The target is a PilZ domain-containing protein from an unclassified member of the Acidobacteriota, and the sequence used may be a single domain of it. The site lay mainly on beta strands and adjoining loops, where charged and hydrophobic side chains sit close together.

Target sequence: MVPGKTTSRPATSPSRRLTSRVPTPGDVWVYWRCHGREDVSRVRDMSMGGLFIETSEPKDEGVRARLDFLVQEGQIRADAEVRHASSGIGLGLKFTALSEQDRPKLAALLTRLRAARNSH

The starting binder was an antibody Fv: VH: EVQLVQSGAEVKKPGESLKISCKGSGYSFEDYKIGWVRQMPGKGLEWMGIIDPEDSVTRYSPSFQGQVTISADKSISTAYLQWSSLKASDTAMYYCARNEGFFFYLDFWGQGTLVTVSS VL: DIVMTQSPDSLAVSLGERATINCKSSQSVLHKKANIHFLAWYQQKPGQPPKLLIYWGNFLASGVPDRFSGSGSGTDFTLTISSLQAEDVAVYYCQQSLGDPLTFGQGTKVEIK

Folding the sequences together gives this model.
């Protein structure tokens, strides 16, 4: 077990990130599994390209994780890679695989989350 | 295509040992847990326990704790269920099934292994 | 242990008619944070292994015909076959996956009248 490394800031180039992350108001949970460790964590924010999960588990950049979203759109399974760790706060993950059947469900989830953020 | 293929039917006598197998294919075997389910003749389904093939960590239903051993060899994508001393009451169909996570359902099932234990 | 109780134990339904199977859990199977019921339904045709039909209370598994539906919440759940077909003759099981250990209902046998 190696402590998490100092994380770099997320990339800030707007022209290279066509989808914005949407905050999840505490109602999106993900089961994740990484090197035989597993947990269910709240998702802080997400996009079509990745997510941030709240956890104190330290993980190195580049390690693979398996994700399973617990959402009303149905089961969404994805592979992801740890892109940065914020010690004691959480992990930023980039999706590396998502099935054709699950991609529309992820899009529907994001549409719902964006709609919820915009309504009063 | 996700498949779980179980070893063939067994006819045994009380007191004999037995190890049956469940080989997974069409997915990354160590990414999913394997559960075992018993079905006694004419009866319903009973969850026996589960193994995480990545680290061989197992968990048993209290009804089966100490009665069977669940194991896995991830290098050959295979899970096992074994008895050190069979009883006639172990006569049943035994299924392996794929499980994702601690709280999730069983999404793919093996064809079953019939175990018959009689004198 | 969360006890799962199905009713009826057996059911005879004419082809093309509705079949309704009930499942009651001794405790809520709702994952409150995710707002998802950890309740599944399985079909076991004669001589075959079980097959997943419904997950999370009301989502159809891949390849399952839309005449199958799940409903309910908390502790009370229903599997409905809107128009029974000959190939639907089977035993149906509910199962919870919120509590440890995972538990099944006792099964409901569905037959053609």
């Amino acid at each position: 077990m190696v402590p998490g490394k100092t994380t770099s800031r997320p990339a800030t180039s707007p022209s290279r990130r066509l989808t914005s992350r949407v905050p999840t108001p505490g109602d999106v949970w993900v089961y994740w599994r990484c090197h035989g460790r597993e947990d269910v964590s709240r998702v802080r924010d997400m996009s079509m390209g990745g997510l941030f999960i709240e956890t104190s588990e330290p993980k190195d950049e580049g390690v693979r994780a398996r994700l399973d979203f617990l959402v009303q759109e149905g089961q969404i399974r994805a592979d992801a890679e740890v892109r940065h760790a914020s010690s004691g706060i959480g992990l930023g993950l980039k999706f590396t695989a998502l099935s054709e059947q699950d991609r529309p469900k992820l899009a529907a989830l994001l549409t719902r989350l964006r709609a919820a953020r915009n309504s009063h | 295509e996700v498949q779980l293929v179980q070893s063939g039917a067994e006819v045994k006598k009380p007191g004999e040992s037995l190890k049956i197998s469940c080989k997974g294919s069409g997915y990354s075997f160590e990414d999913y847990k394997i559960g075992w389910v018993r079905q006694m003749p004419g009866k319903g389904l009973e969850w026996m326990g589960i193994i995480d093939p990545e680290d061989s960590v197992t968990r048993y239903s209290p009804s089966f704790q100490g009665q069977v051993t669940i194991s896995a060899d991830k290098s050959i994508s295979t899970a096992y269920l074994q008895w050190s001393s069979l009883k006639a009451s172990d006569t049943a169909m035994y299924y392996c099934a794929r499980n994702e996570g601690f709280f999730f359902y069983l999404d793919f099932w093996g064809q079953g292994t019939l175990v018959t234990v009689s004198s | 242990d969360i006890v799962m109780t199905q009713s009826p134990d057996s059911l005879a339904v004419s082809l093309g008619e509705r079949a309704t199977i009930n499942c009651k859990s001794s405790q809520s199977v709702l994952h409150k944070k995710a707002n998802i019921h950890f309740l599944a339904w399985y079909q076991q045709k004669p001589g075959q292994p079980p097959k997943l039909l419904i997950y999370w209370g009301n989502f159809l598994a891949s390849g399952v015909p839309d005449r199958f539906s799940g409903s309910g919440s908390g502790t009370d759940f229903t599997l409905t076959i809107s128009s029974l077909q000959a190939e639907d003759v089977a035993v149906y099981y509910c199962q919870q996956s919120l509590g440890d250990p995972l538990t099944f209902g006792q099964g409901t046998k569905v037959e053609i009248k």

Heavy-chain (HC) and light-chain (LC) residues are numbered sequentially along each chain. All structures and binding effects described here were computed, and none was measured.

At the start, the HC faced the target's charged residues, including R33, E38, R64, R66 and R77. The LC lay against target W29 and the loop from L70 to Q75. Each trial edited the best design so far, called the parent sequence.

## Trial 1: HC position 100

HC E100D shortened an acidic side chain in CDR-H3. The glutamate had formed salt bridges with target R66 and R77 and a hydrogen bond with Q75, while sitting near the like-charged D68.

Predicted binding was essentially unchanged, and the parent sequence stayed. The aspartate kept the R77 and Q75 bonds but lost R66, while HC E54 gained a salt bridge with target R33. One interaction may have offset the other.

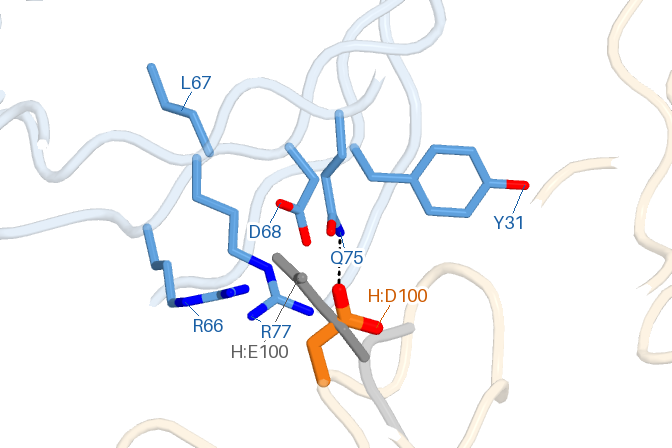
HC E100D is shown near target R66, D68, Q75 and R77, with the old side chain gray, the new one orange and target residues blue. Dashes in these pictures mark polar contacts in a single prediction; some don't hold up in repeat predictions, and the text doesn't count them.

## Trial 2: HC position 54

HC E54Q removed a charge from CDR-H2, where the glutamate had rested against target G36.

The edit improved predicted binding and was carried forward. The glutamine only grazed target R33, H35 and G36, so its own contacts explain little. Elsewhere, HC F103 gained contact with target V40, LC F38 reached target L70, and HC D52 no longer sat near target E38. Better packing and less repulsion may have helped.

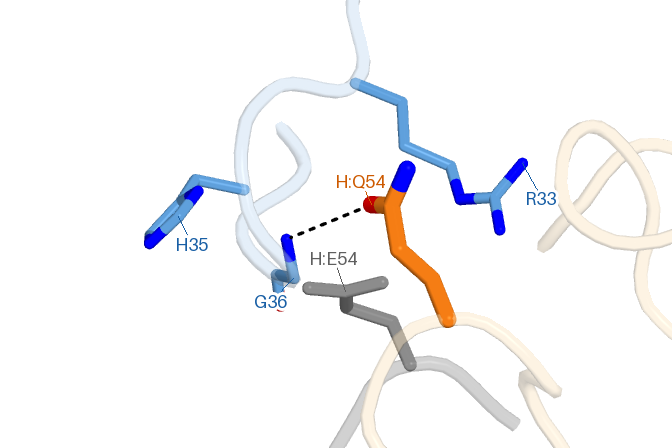
HC E54Q is shown beside target R33, H35 and G36.

## Trial 3: Position 55 in both chains

This trial combined HC D55L + LC Y55F. The CDR-H2 aspartate had hardly reached target G36, while the framework tyrosine lay against target Q75 and hydrogen-bonded to its backbone.

Predicted binding was sharply reduced, and the pair was discarded. The complex could not be modelled reliably, leaving no new contacts to inspect. Phenylalanine lacks tyrosine's hydroxyl, so a lost hydrogen bond is a plausible cause, although the HC edit could also be responsible.

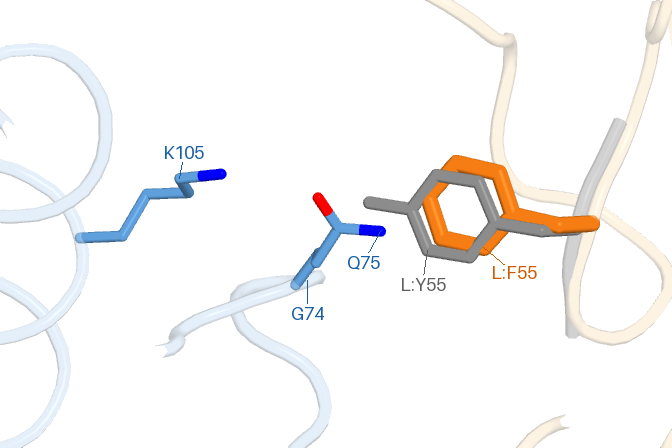
LC Y55F is shown with target G74, Q75 and K105.

## Trial 4: CDR-H1, CDR-H3 and CDR-L1

The edits were HC E30K + HC Y32D + HC Y105K + LC F38Y. HC E30 had made a backbone hydrogen bond to target R33, and HC Y32 had bonded to R66 and touched R77. HC Y105 hydrogen-bonded to target Q75, and LC F38 touched target L70.

The parent sequence was kept, because predicted binding was greatly reduced. No dependable pose emerged. Two new lysines near an arginine-rich surface may have been repelled, but no single edit can be blamed.

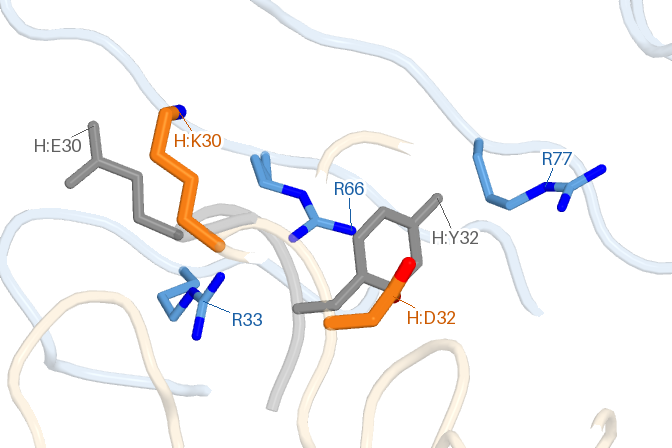
HC Y32D and HC E30K are shown with target R33, R66 and R77.

## Trial 5: Leucines in CDR-H3 and CDR-L1

In HC F102L + LC I36L, the outgoing phenylalanine had made a backbone hydrogen bond to target E38. The isoleucine had nestled against target L70 and V71.

Predicted binding improved, making this the new parent sequence. LC L36 kept both hydrophobic contacts, as might be expected of an isomer, while HC L102 had no consistent partner. These contacts do not explain the gain.

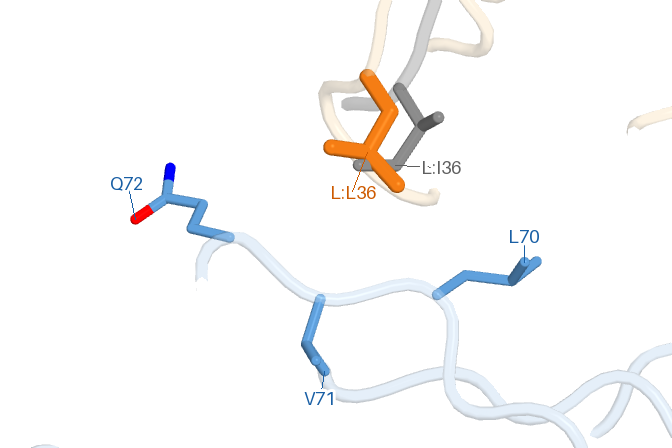
LC I36L is shown beside target L70, V71 and Q72.

## Trial 6: Charges in both chains

Next came HC K33R + HC E100K + HC Y105H + LC Y55D. HC K33 had paired with target E38, and HC E100 had paired with target R77 and made a backbone hydrogen bond to Y31. Both tyrosines had hydrogen-bonded to target Q75.

A large reduction in predicted binding ruled the set out. Without a trustworthy pose, the cause is uncertain. Lysine at HC 100 could have repelled target R77, and replacing both tyrosines probably weakened the hold on Q75.

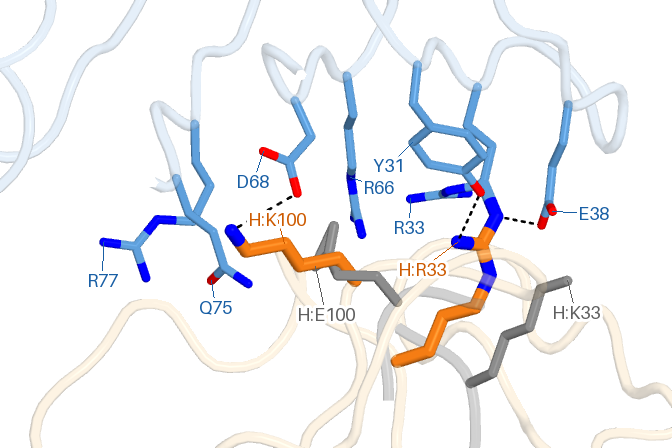
HC E100K and HC K33R are shown with target R33, E38, R66, D68 and R77.

## Trial 7: CDR-H2 and CDR-H3

This set was HC D52M + HC Q54E + HC E100Q + HC F103L. In CDR-H2, D52 had formed a salt bridge with target R33, and Q54 had bonded to the backbone of target G36. In CDR-H3, E100 had paired with target R77 close to D68, and F103 had touched target V40.

Together they improved predicted binding, and all four entered the parent sequence. The pose shifted: HC M52 lay along target R33, the restored HC E54 paired with R33 and R66, and HC D55 also paired with R33. HC Q100 hydrogen-bonded to target Q75, HC L103 met target Y31, D68, L70 and Q75, and HC L102 gained target W32 and R33.

A neutral residue at HC 100 may have eased repulsion from target D68 while CDR-H2 engaged the arginines. Removing HC E54 had helped earlier, so its value probably depended on its neighbours and the pose.

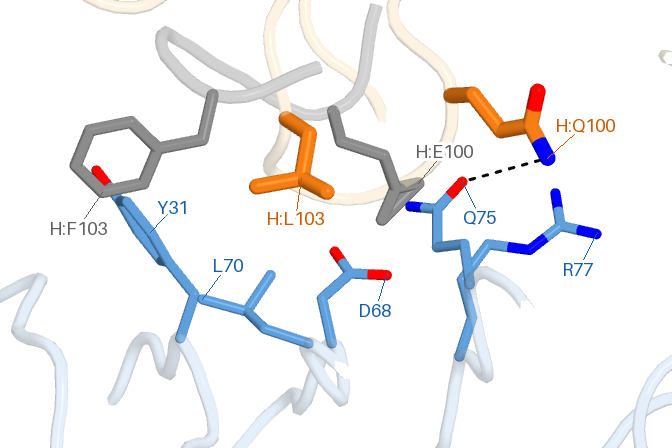
HC E100Q and HC F103L are shown with target Y31, D68, L70, Q75 and R77, with the old binder laid onto the new pose.

## Trial 8: Side-chain size in three loops

The edits were HC K33G + HC Q100W + HC L103M + LC K33F. HC K33 had paired with target E38, HC Q100 had bonded to target Q75, and HC L103 had touched target Y31, D68, L70 and Q75. LC K33 had lain against target W29.

Predicted binding was strongly reduced, so none was retained. The tryptophan spread across target Y31, R66 to D68 and R77, and LC F33 kept W29. However, the E38 salt bridge and HC 100's bonds to Q75 vanished, and HC M103 made almost no contact. Extra bulk apparently could not replace those interactions.

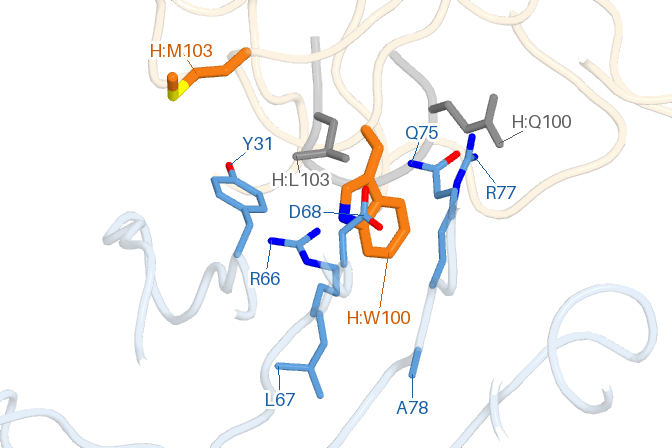
HC Q100W and HC L103M are shown with target Y31, R66, D68, Q75 and R77, with the old binder laid onto the new pose.

## Trial 9: HC loops and CDR-L2

This trial made HC S28T + HC M52D + HC Q100E + LC F59I. The serine had no regular partner, the methionine touched target R33, and the glutamine bonded to target Q75. The phenylalanine covered target Q72 and G74.

With predicted binding about unchanged, the parent sequence stood. HC D52 regained target R33, and HC E100 paired with target R66 and R77, again near D68. Meanwhile, HC D55 lost R33, HC L102 lost target Y31 and W32, and LC I59 touched only G74. Gains and losses seem to have balanced, suggesting that HC 52 and 100 had more than one workable arrangement.

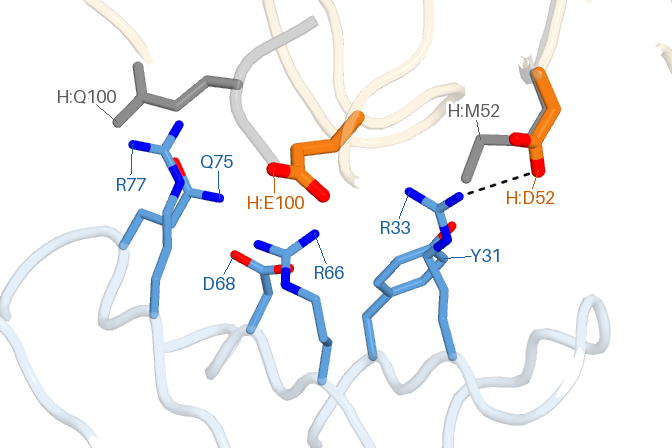
HC Q100E and HC M52D are shown with target R33, R66, D68 and R77, with the old binder laid onto the new pose.

## Trial 10: CDR-H3 and CDR-L2

The combination was HC Q100E + HC G101Y + HC Y105H + LC W56M. HC Q100 and Y105 had bonded to target Q75, while HC G101 only brushed the surface. LC W56 had covered target L70, G74 and Q75.

This reduced predicted binding and was set aside. HC E100 paired with target R77, and HC Y101 touched target R66 to D68 and bonded to D79. Neither HC H105 nor LC M56 held a lasting contact. Losing the tryptophan's broad face on the target loop may have outweighed the additions.

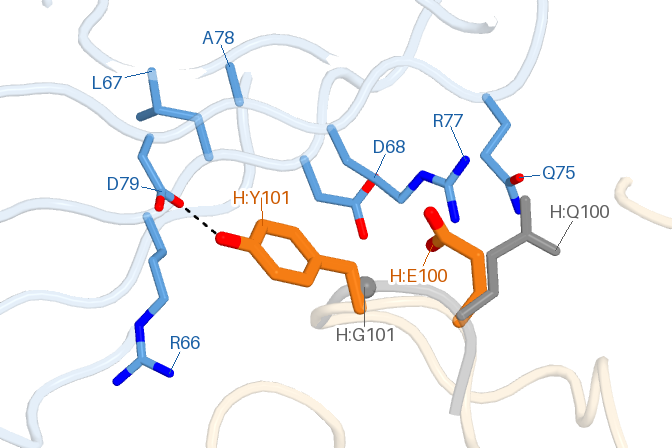
HC G101Y and HC Q100E are shown with target R66, D68, Q75, R77 and D79.

## Trial 11: HC position 105

HC Y105L replaced a CDR-H3 tyrosine that had hydrogen-bonded to target Q75.

Predicted binding remained roughly unchanged, as the leucine proved comparable, and the parent sequence was kept. The new side chain scarcely reached Q75. The bond therefore seemed dispensable, perhaps because HC Q100 and LC Y55 also engaged that residue.

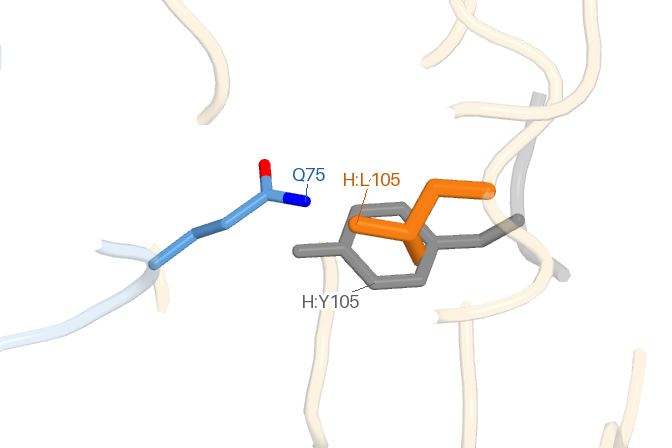
HC Y105L is shown beside target Q75.

## Trial 12: CDR-H1 and CDR-H3

The edits were HC D31G + HC G101A + HC L102I + HC L103Y. The aspartate had paired with target R64 and R66, and the glycine had made only marginal contact. Between them, the leucines had covered target Y31, W32, R33, R66, D68, L70 and Q75.

Predicted binding was reduced by a wide margin, and the design was dropped. HC G31 made only a backbone bond to target R66, and HC A101 touched target Y31, but I102 and Y103 found no stable partners. The lost salt bridges and a poorer CDR-H3 fit are both likely contributors.

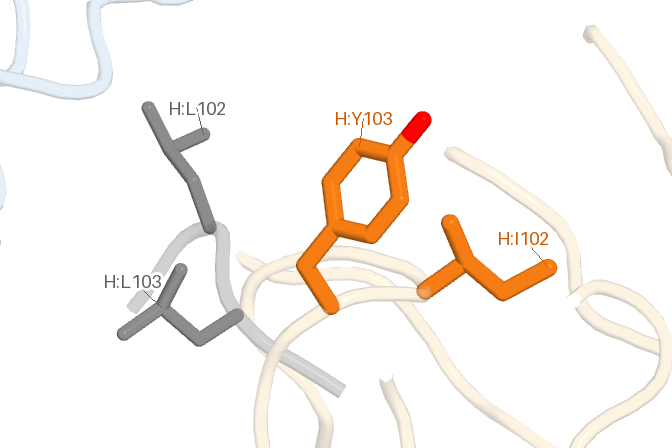
HC L102I and HC L103Y are shown with the old binder laid onto the new pose and no target residue close enough to draw.

## Trial 13: CDR-H2 and the LC loops

In HC D55N + HC V57N + LC L36I + LC F59I, the aspartate had paired with target R33 and the valine had no settled contact. The leucine had touched target L70, and the phenylalanine target Q72 and G74.

The result was reduced predicted binding, leaving the parent sequence in place. Both asparagines merely skimmed target G36, LC I36 touched L70 and V71, and LC I59 kept only G74. Losing the R33 pairing, along with that between HC D31 and target R64, may have contributed.

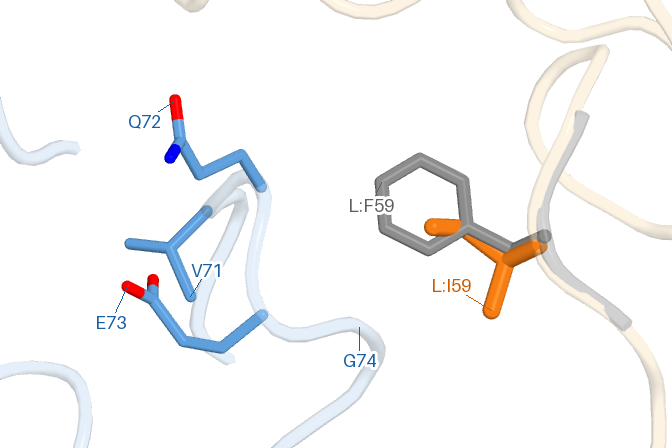
LC F59I is shown beside target V71, Q72, E73 and G74.

## Trial 14: HC loops and CDR-L1

This trial combined HC Y32V + HC V57N + HC Y105L + LC H31F. HC Y32 had just reached target R77, HC V57 had no regular partner, and HC Y105 had bonded to target Q75. LC H31 had lightly touched target V40 and L70.

Predicted binding was improved, and all four edits were kept. LC F31 settled against V40 and L70, while the three new HC residues made little or no contact. A nonpolar ring suits that hydrophobic pair and is a plausible source of the gain, although it was never tested alone.

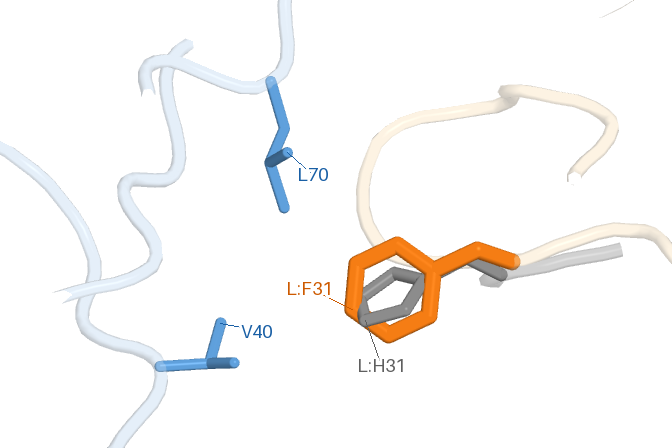
LC H31F is shown beside target V40 and L70.

## What the target wants from a binder

The design from trial 14 was the best overall, with greatly improved predicted binding over the start and a confidently modelled interface. It carried HC Y32V + D52M + V57N + E100Q + F102L + F103L + Y105L and LC H31F + I36L.

Final sequence: VH: EVQLVQSGAEVKKPGESLKISCKGSGYSFEDVKIGWVRQMPGKGLEWMGIIMPEDSNTRYSPSFQGQVTISADKSISTAYLQWSSLKASDTAMYYCARNQGLLFLLDFWGQGTLVTVSS VL: DIVMTQSPDSLAVSLGERATINCKSSQSVLFKKANLHFLAWYQQKPGQPPKLLIYWGNFLASGVPDRFSGSGSGTDFTLTISSLQAEDVAVYYCQQSLGDPLTFGQGTKVEIK

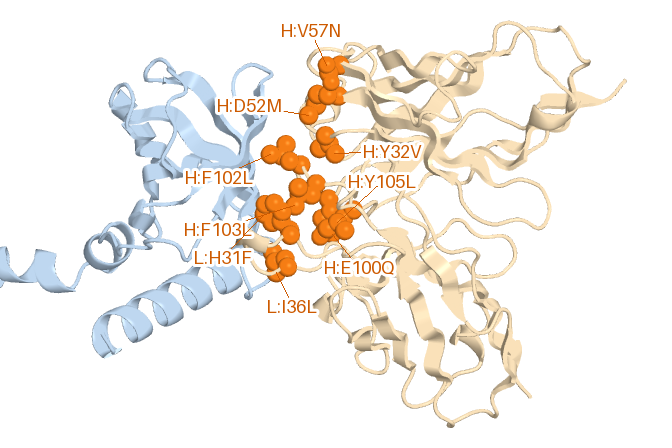
The whole final complex is shown with the target pale blue, the binder pale orange and side chains that differ from the start as orange spheres.

The predictions favored matched charges: acids at HC 31, 54 and 55 facing target R33, R64 and R66, and lysine at HC 33 facing target E38. In CDR-H3, they favored glutamine at HC 100 for target Q75, with glutamate workable in another combination, and leucines at HC 102 and 103 along the strands bearing target Y31 and D68. HC 105 tolerated the loss of its hydrogen bond.

For the LC, they favored nonpolar side chains at 31 and 36 against target V40 and L70, and aromatic residues at 55, 56 and 59 against the loop ending at target Q75, with LC Y55 bonding to its backbone.

The predictions argued against adding lysines near the target's arginines, trading salt bridges for glycine, putting bulky rings at HC 100, 101 or 103 in the final pose, and replacing LC Y55 or W56. These cautions all came from combined edits, so each remains tentative for any single position.